# Fitting a helical minibinder to a tail terminator

How does a small protein grip a surface that water already solvates well? This site on a tail terminator from environmental samples spreads acidic and polar side chains across strands and loops, with a few hydrophobic groups and an arginine among them. A binder must make up for the water it displaces.

The target, possibly one domain of the full protein: MSRSGVLDRIDALLATVSDPAFTAIYRGEPLALGGTPALAFWMVGRTVDFLTLSDVSTTANFLIRAYFRVQTSADVRENLELDVWDAMVNIDTALRSDSDLAGNCTDTNIGTASAGYVELGGVAYRTVEIPYEVEIYGEVSIAP

The starting design, a 63-residue minibinder that meets it with two helices: DSLYYIIPYATRRFIERLADLLRRLRRARSPEEAAQVLDDIAYLFERFEKKMPRFEERLRRRQ

All structures and outcomes here are computed, with a prediction of the interface settling each comparison in place of an experiment. Each round mutates the baseline, the best binder design so far.

## E to R at position 46

What does reversing a charge on helix 2 do? It is expected to enhance affinity, and R46 joins the baseline. E46 has no steady target contact, while R46 sits near the like-charged target R96, which hardly explains a gain. Elsewhere, binder I6 picks up packing against target G138, so the benefit may be indirect.

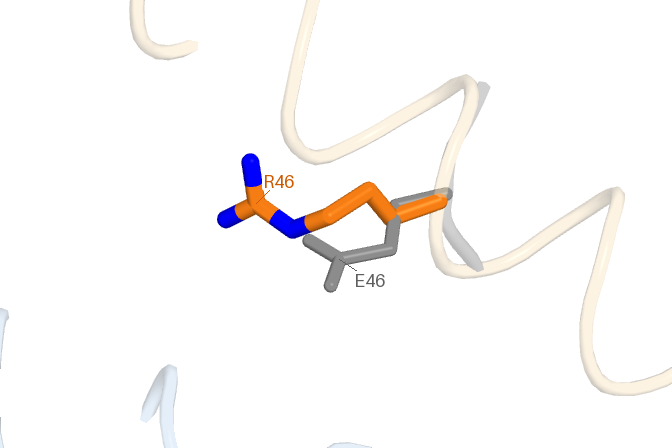
E to R at position 46, old side chain gray and new orange; target residues, blue in close-ups, are too distant to appear here. Each close-up shows one of several predicted models, with close polar atoms joined by dashes; the discussion ignores those that don't recur across predictions.

## S to R at position 2

Does a long, basic side chain suit the start of helix 1? The design ranks worse, so S2 stays. Serine rests against target D55, whereas arginine packs against and forms salt bridges with target D55 and E139. These seemingly attractive contacts do not explain the loss.

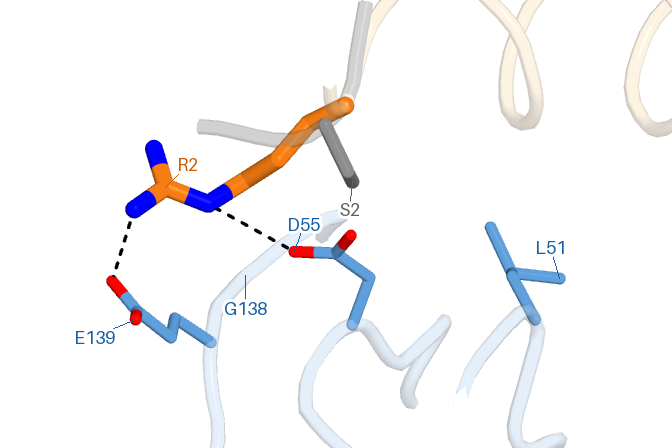
S to R at position 2, with target L51, D55, G138 and E139.

## R to K at position 47

Can lysine stand in for arginine on helix 2? The ranking is about the same, and the baseline keeps R47. Lysine preserves the salt bridge to target D107 and the hydrogen bonds to target N109 and the T108 backbone, while its packing shifts from N109 to S99. The conserved polar network probably explains the tie.

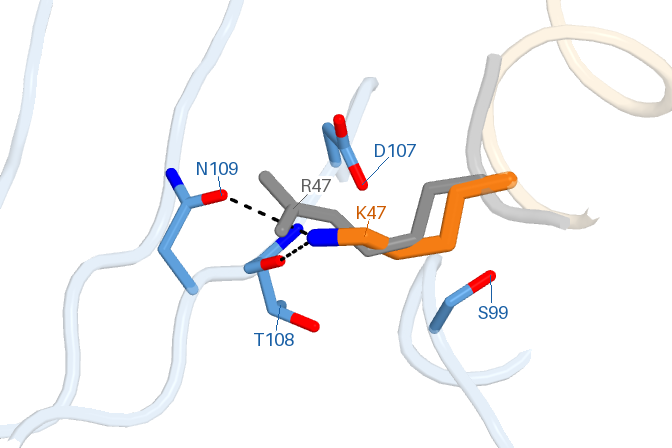
R to K at position 47, with target S99, D107, T108 and N109.

## I to L at position 6, Y to V at position 43, R to W at position 47

How do hydrophobic replacements across both helices fare? The variant ranks far worse and is dropped, with no reliable pose predicted. In the baseline, I6 touches target Y137 and G138, and Y43 lies against target R96, S99 and I110. Tryptophan cannot reproduce the salt bridge of binder R47, but any of these mutations could contribute.

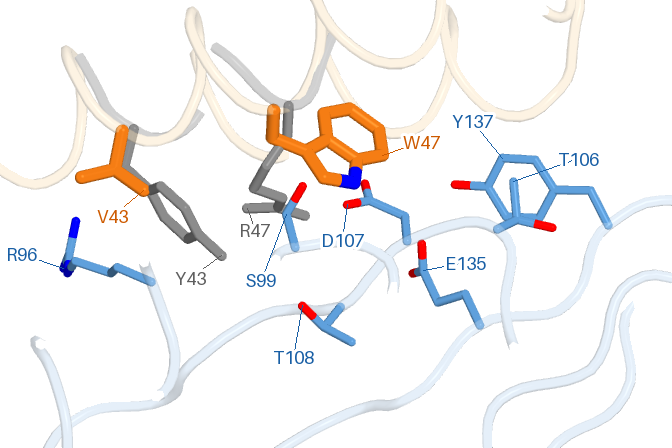
R to W at position 47 and Y to V at position 43, overlaid on the baseline pose near target R96, S99, D107 and T108.

## K to V at position 51

What if this helix 2 lysine becomes small and nonpolar? Predicted affinity holds about level, and the baseline stands. Valine gives up the salt bridge to target D107 but packs against both T106 and D107, suggesting that charge is dispensable here.

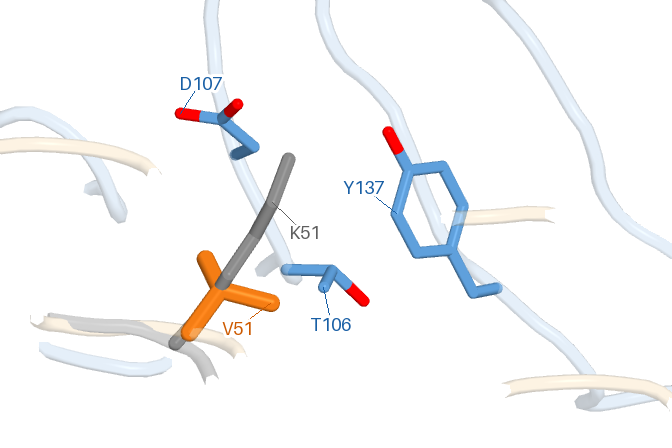
K to V at position 51, with target T106, D107 and Y137.

## K to Y at position 50

Can the neighboring lysine become aromatic? The modelled interaction gets far weaker, so K50 remains. Tyrosine removes the charge that pairs with target D100, and the binder can no longer be placed with confidence. Lost charge, added bulk or both may be responsible.

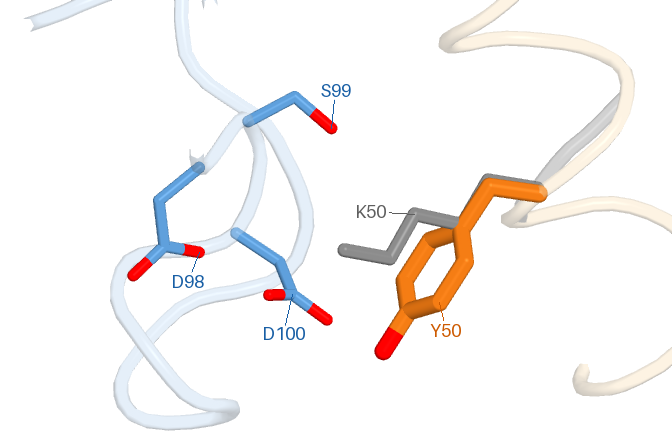
K to Y at position 50, overlaid on the baseline pose near target D98, S99 and D100.

## R to V at position 17

How does valine do on helix 1? It is expected to reduce affinity sharply and is rejected. Binder R17 lies against target N109 and forms salt bridges with E133 and E135. The variant has no dependable pose, plausibly because valine lacks both the reach and the charge to engage those acids.

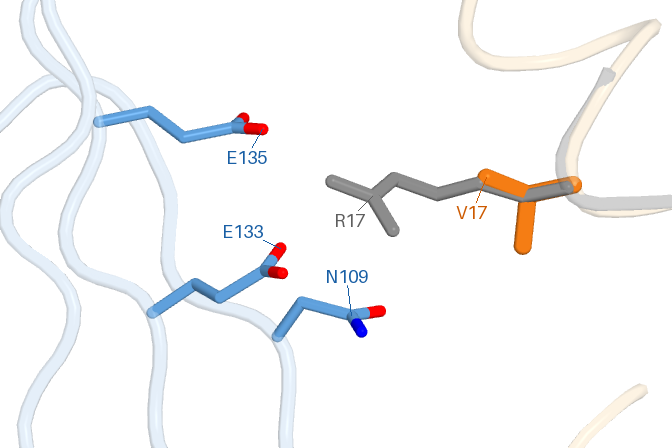
R to V at position 17, overlaid on the baseline pose near target N109, E133 and E135.

## D to K at position 40

What follows when this helix 2 acid turns basic? The design ranks far worse, and D40 is retained. Aspartate forms a salt bridge with target R96, which lysine would probably repel, though the variant's placement is too uncertain to show this.

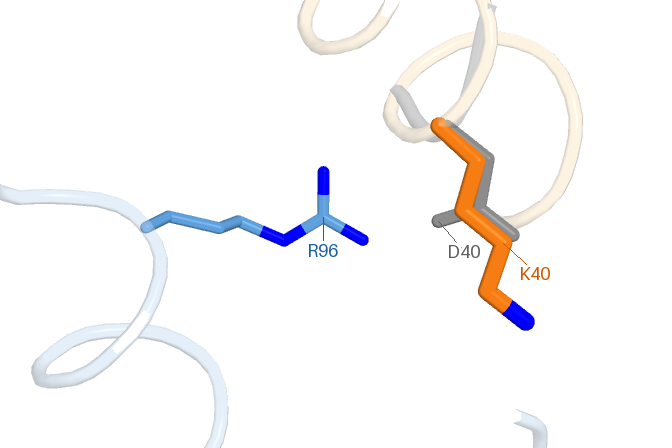
D to K at position 40, overlaid on the baseline pose near target R96.

## S to R at position 2, R to K at position 17, K to I at position 51

What do these mutations on both helices do together? The modelled interaction gets stronger, and all three are carried forward. Binder R2 adds a salt bridge to target D55 and a hydrogen bond to the G138 backbone. Binder K17 trades target E133 for D107, keeps E135, and hydrogen-bonds to N109 and Y137. Binder I51 packs against target T106 and D107.

K17 may be taking over the pairing with target D107 that position 51 surrenders. No mutation can be credited separately, and R2 ranks worse when tried alone.

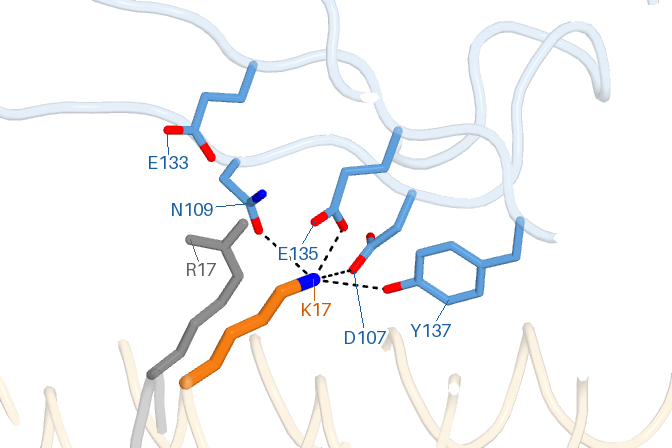
R to K at position 17, with target D107, N109, E133, E135 and Y137.

## D to N at position 1, P to A at position 8, P to G at position 53

Does changing the first residue and a proline in each helix matter? The design ranks better and becomes the baseline. None of these positions steadily touches the target, before or after. Binder I6 regains packing with target Y137, lost in the previous round, while binder F55 loses target T106 and Y137.

The contacts offer no clear explanation. Proline lacks the backbone NH that helices use for hydrogen bonding, so its removal may let them settle differently, but the mutations are not tested apart.

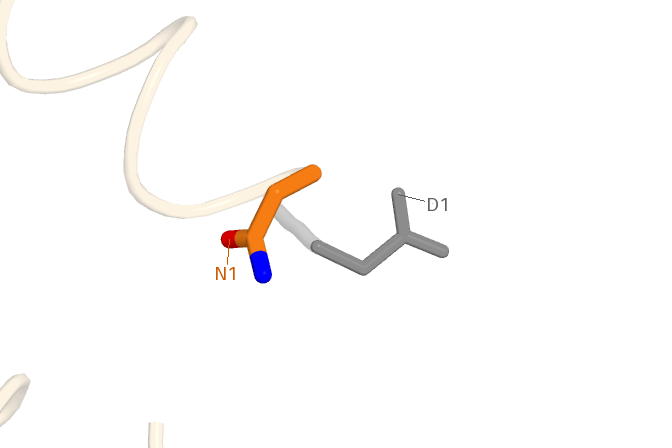
D to N at position 1, with no target residue near enough to draw.

## Y to D at position 43

Can an acid replace this helix 2 ring? Predicted affinity falls steeply, so Y43 stays. Tyrosine packs against target R96 and hydrogen-bonds to its backbone. Aspartate forms a salt bridge with R96 instead, and binder R2 loses its hydrogen bond to target G138. An ion pair apparently cannot replace the ring's fit.

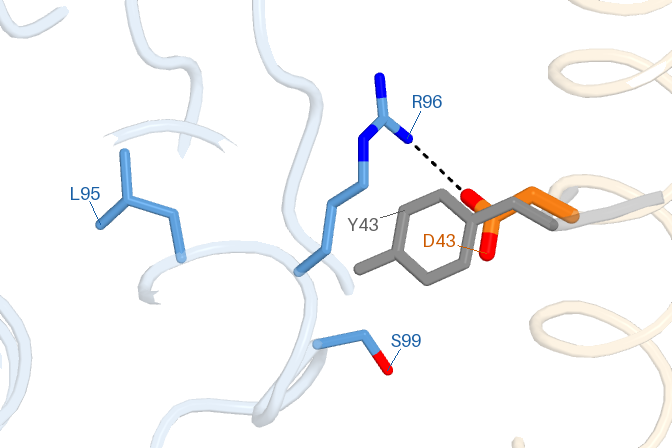
Y to D at position 43, with target L95, R96 and S99.

## R to Y at position 47

Would tyrosine serve one turn farther along? The variant ranks far worse and is set aside without a trustworthy pose. Binder R47 links target D107, T108 and N109. Since lysine alone is tolerated earlier, this network probably needs a flexible, positively charged hydrogen-bond donor.

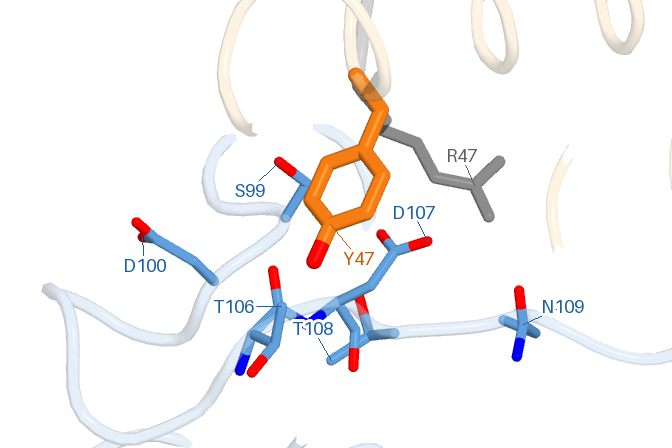
R to Y at position 47, overlaid on the baseline pose near target S99, D107, T108 and N109.

## K to Y at position 17, Y to D at position 43, K to T at position 50

How does this mix of polar and aromatic mutations fare? The modelled interaction weakens greatly, and the baseline holds. No convincing pose emerges. The mutations remove the charges facing target D107, E135 and D100, along with the ring against R96. D43 is very damaging alone, so the others' share is unknown.

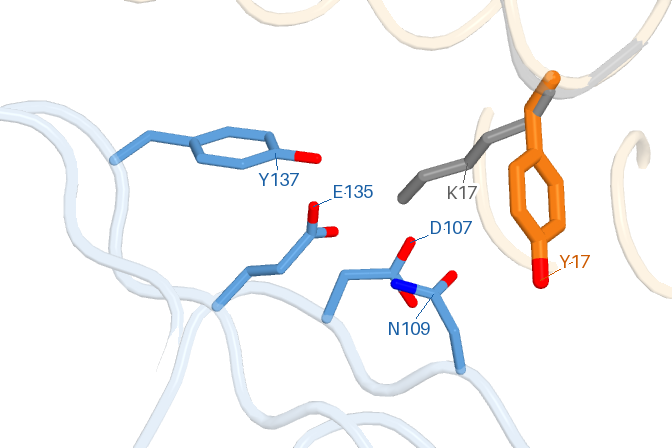
K to Y at position 17, overlaid on the baseline pose near target D107, N109, E135 and Y137.

## K to E at position 17, D to E at position 40, R to Y at position 54

What comes of a charge reversal, a longer acid and a new ring? They are expected to reduce affinity greatly, and none is kept. With the pose uncertain, the causes are inferred. Binder E17 would face target D107 and E135, and E40 could alter the pairing with target R96. On helix 2, Y54 replaces an arginine that binds target D100 and the C105 backbone.

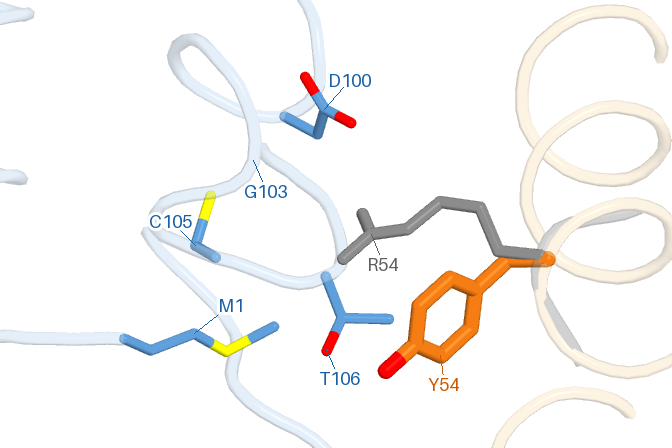
R to Y at position 54, overlaid on the baseline pose near target M1, D100, G103, C105 and T106.

## Y to E at position 9, R to N at position 13, D to Q at position 40

Do an acid and two amides suit these positions? The design ranks far worse and is discarded, its binding mode unresolved. On helix 1, baseline Y9 hydrogen-bonds to target D49 and nestles against L51, S57 and Y137, while binder R13 pairs with target E135. Glutamate might repel target D49, and neutral amides cannot keep the salt bridges to E135 and R96. These effects cannot be separated.

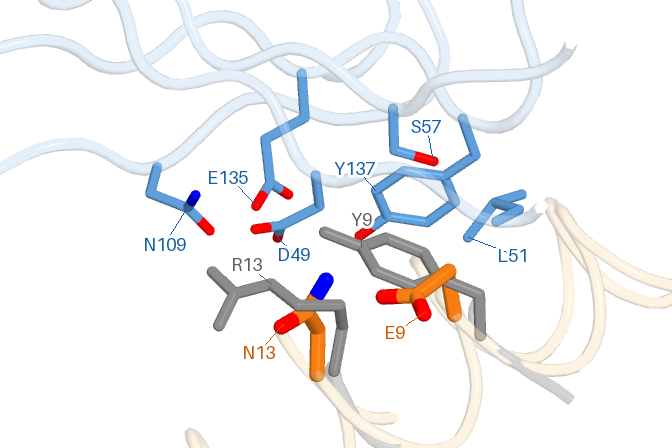
Y to E at position 9 and R to N at position 13, overlaid on the baseline pose near target D49, L51, E135 and Y137.

## R to S at position 13, K to Q at position 17, K to L at position 50

What if these basic residues all become neutral? Modelled binding is far weaker, leaving the baseline in place. The prediction finds no firm arrangement, plausibly because the salt bridges these residues make to target E135, D107 and D100 go at once.

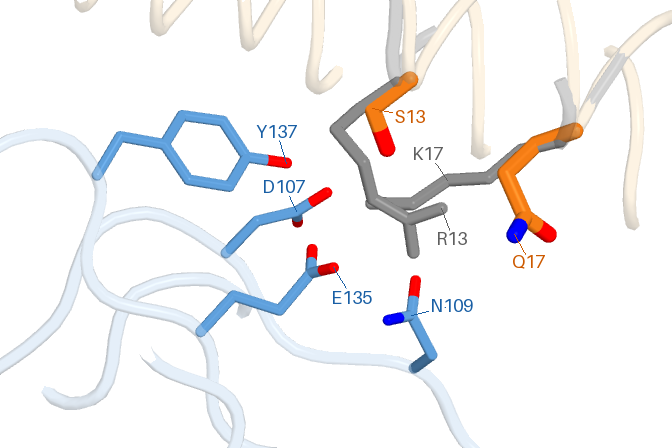
K to Q at position 17 and R to S at position 13, overlaid on the baseline pose near target D107, N109, E135 and Y137.

## K to R at position 17, P to E at position 31, R to K at position 47

How do charge-preserving swaps combine with replacing a helix 2 proline? The variant ranks far worse and is not adopted. Binder R17 keeps target N109 and E135 but lacks lysine's links to D107 and Y137. Binder K47 retains arginine's polar contacts, and position 31 has no steady partner either way. The losses at position 17 may matter, although arginine serves there in earlier baselines and no single cause is isolated.

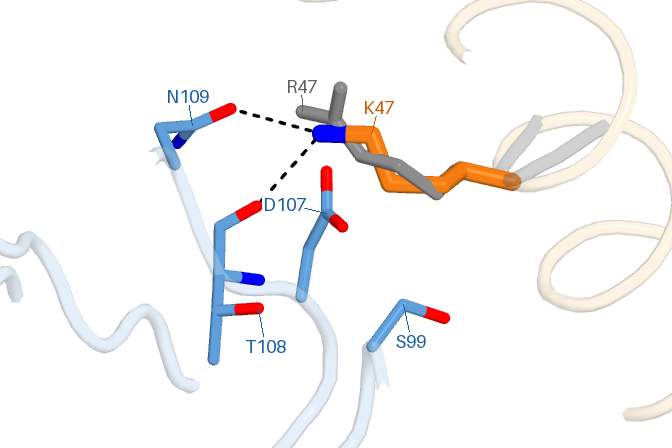
R to K at position 47, with target S99, D107, T108 and N109.

## K to H at position 50

Does histidine fit this spot on helix 2? Expected affinity is essentially unchanged, and K50 stays. The salt bridge to target D100 gives way to a hydrogen bond and packing with the same residue, suggesting that a compact polar partner can suffice.

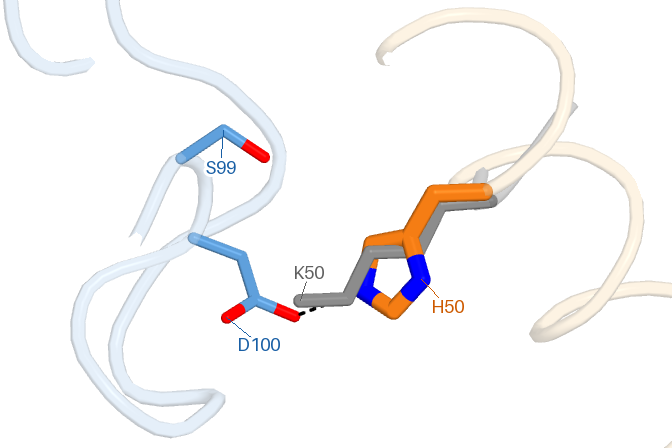
K to H at position 50, with target S99 and D100.

## K to W at position 50

What about tryptophan in the same place? The modelled interaction gets much weaker, so lysine is kept. Tryptophan lies against target D100 with neither a salt bridge nor a hydrogen bond. Taken with tyrosine and histidine, this suggests a need for a well-placed polar group without a large ring.

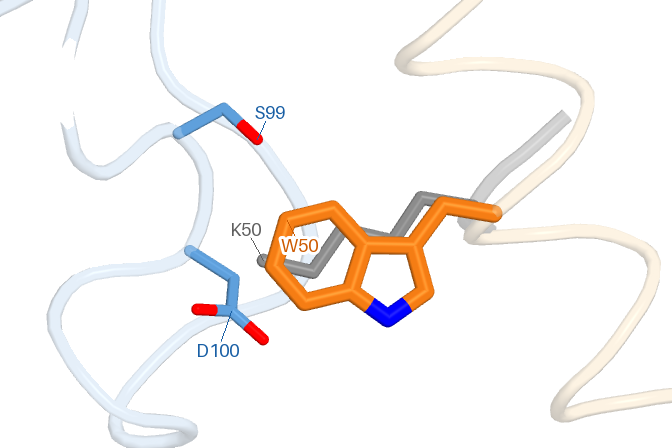
K to W at position 50, with target S99 and D100.

## The resulting design

The best design comes from round 10 and ranks far better than the start, with a confidently predicted interface. It carries N1, R2, A8, K17, R46, I51 and G53.

Its sequence: NRLYYIIAYATRRFIEKLADLLRRLRRARSPEEAAQVLDDIAYLFRRFEKIMGRFEERLRRRQ

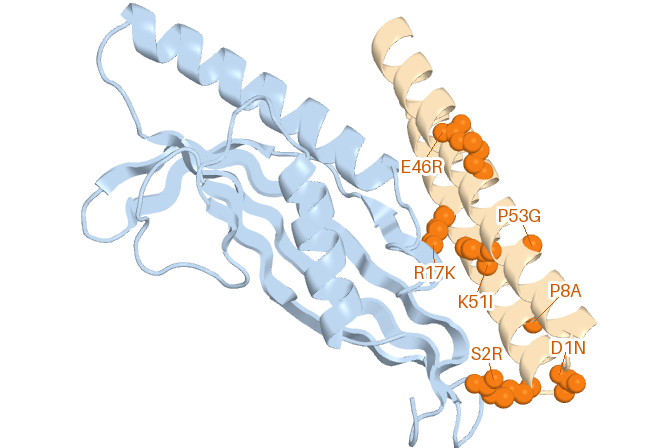
The whole final complex, target pale blue and binder pale orange, with side chains that differ from the start as orange spheres.

## What this target wants from a binder

The predictions favor basic side chains placed against the target's acids: binder K17 at D107 and E135, R47 at D107 and its neighbors, and K50 at D100, where histidine also serves. Binder R13 and R54 extend this network, though they are changed only in combinations. Target R96 calls for different chemistry, supplied by the binder's acidic D40 and aromatic Y43.

Binder I6, Y9 and A10 provide packing around target Y137, and position 51 accepts a branched nonpolar residue. Replacing the prolines at positions 8 and 53 is favored together with N1, as is arginine at 46, for reasons the contacts leave open.

The predictions disfavor large rings at binder positions 47 and 50, valine at 17, lysine at 40 and aspartate at 43. Even an added salt bridge or a swap between lysine and arginine needs judging alongside the rest of the design.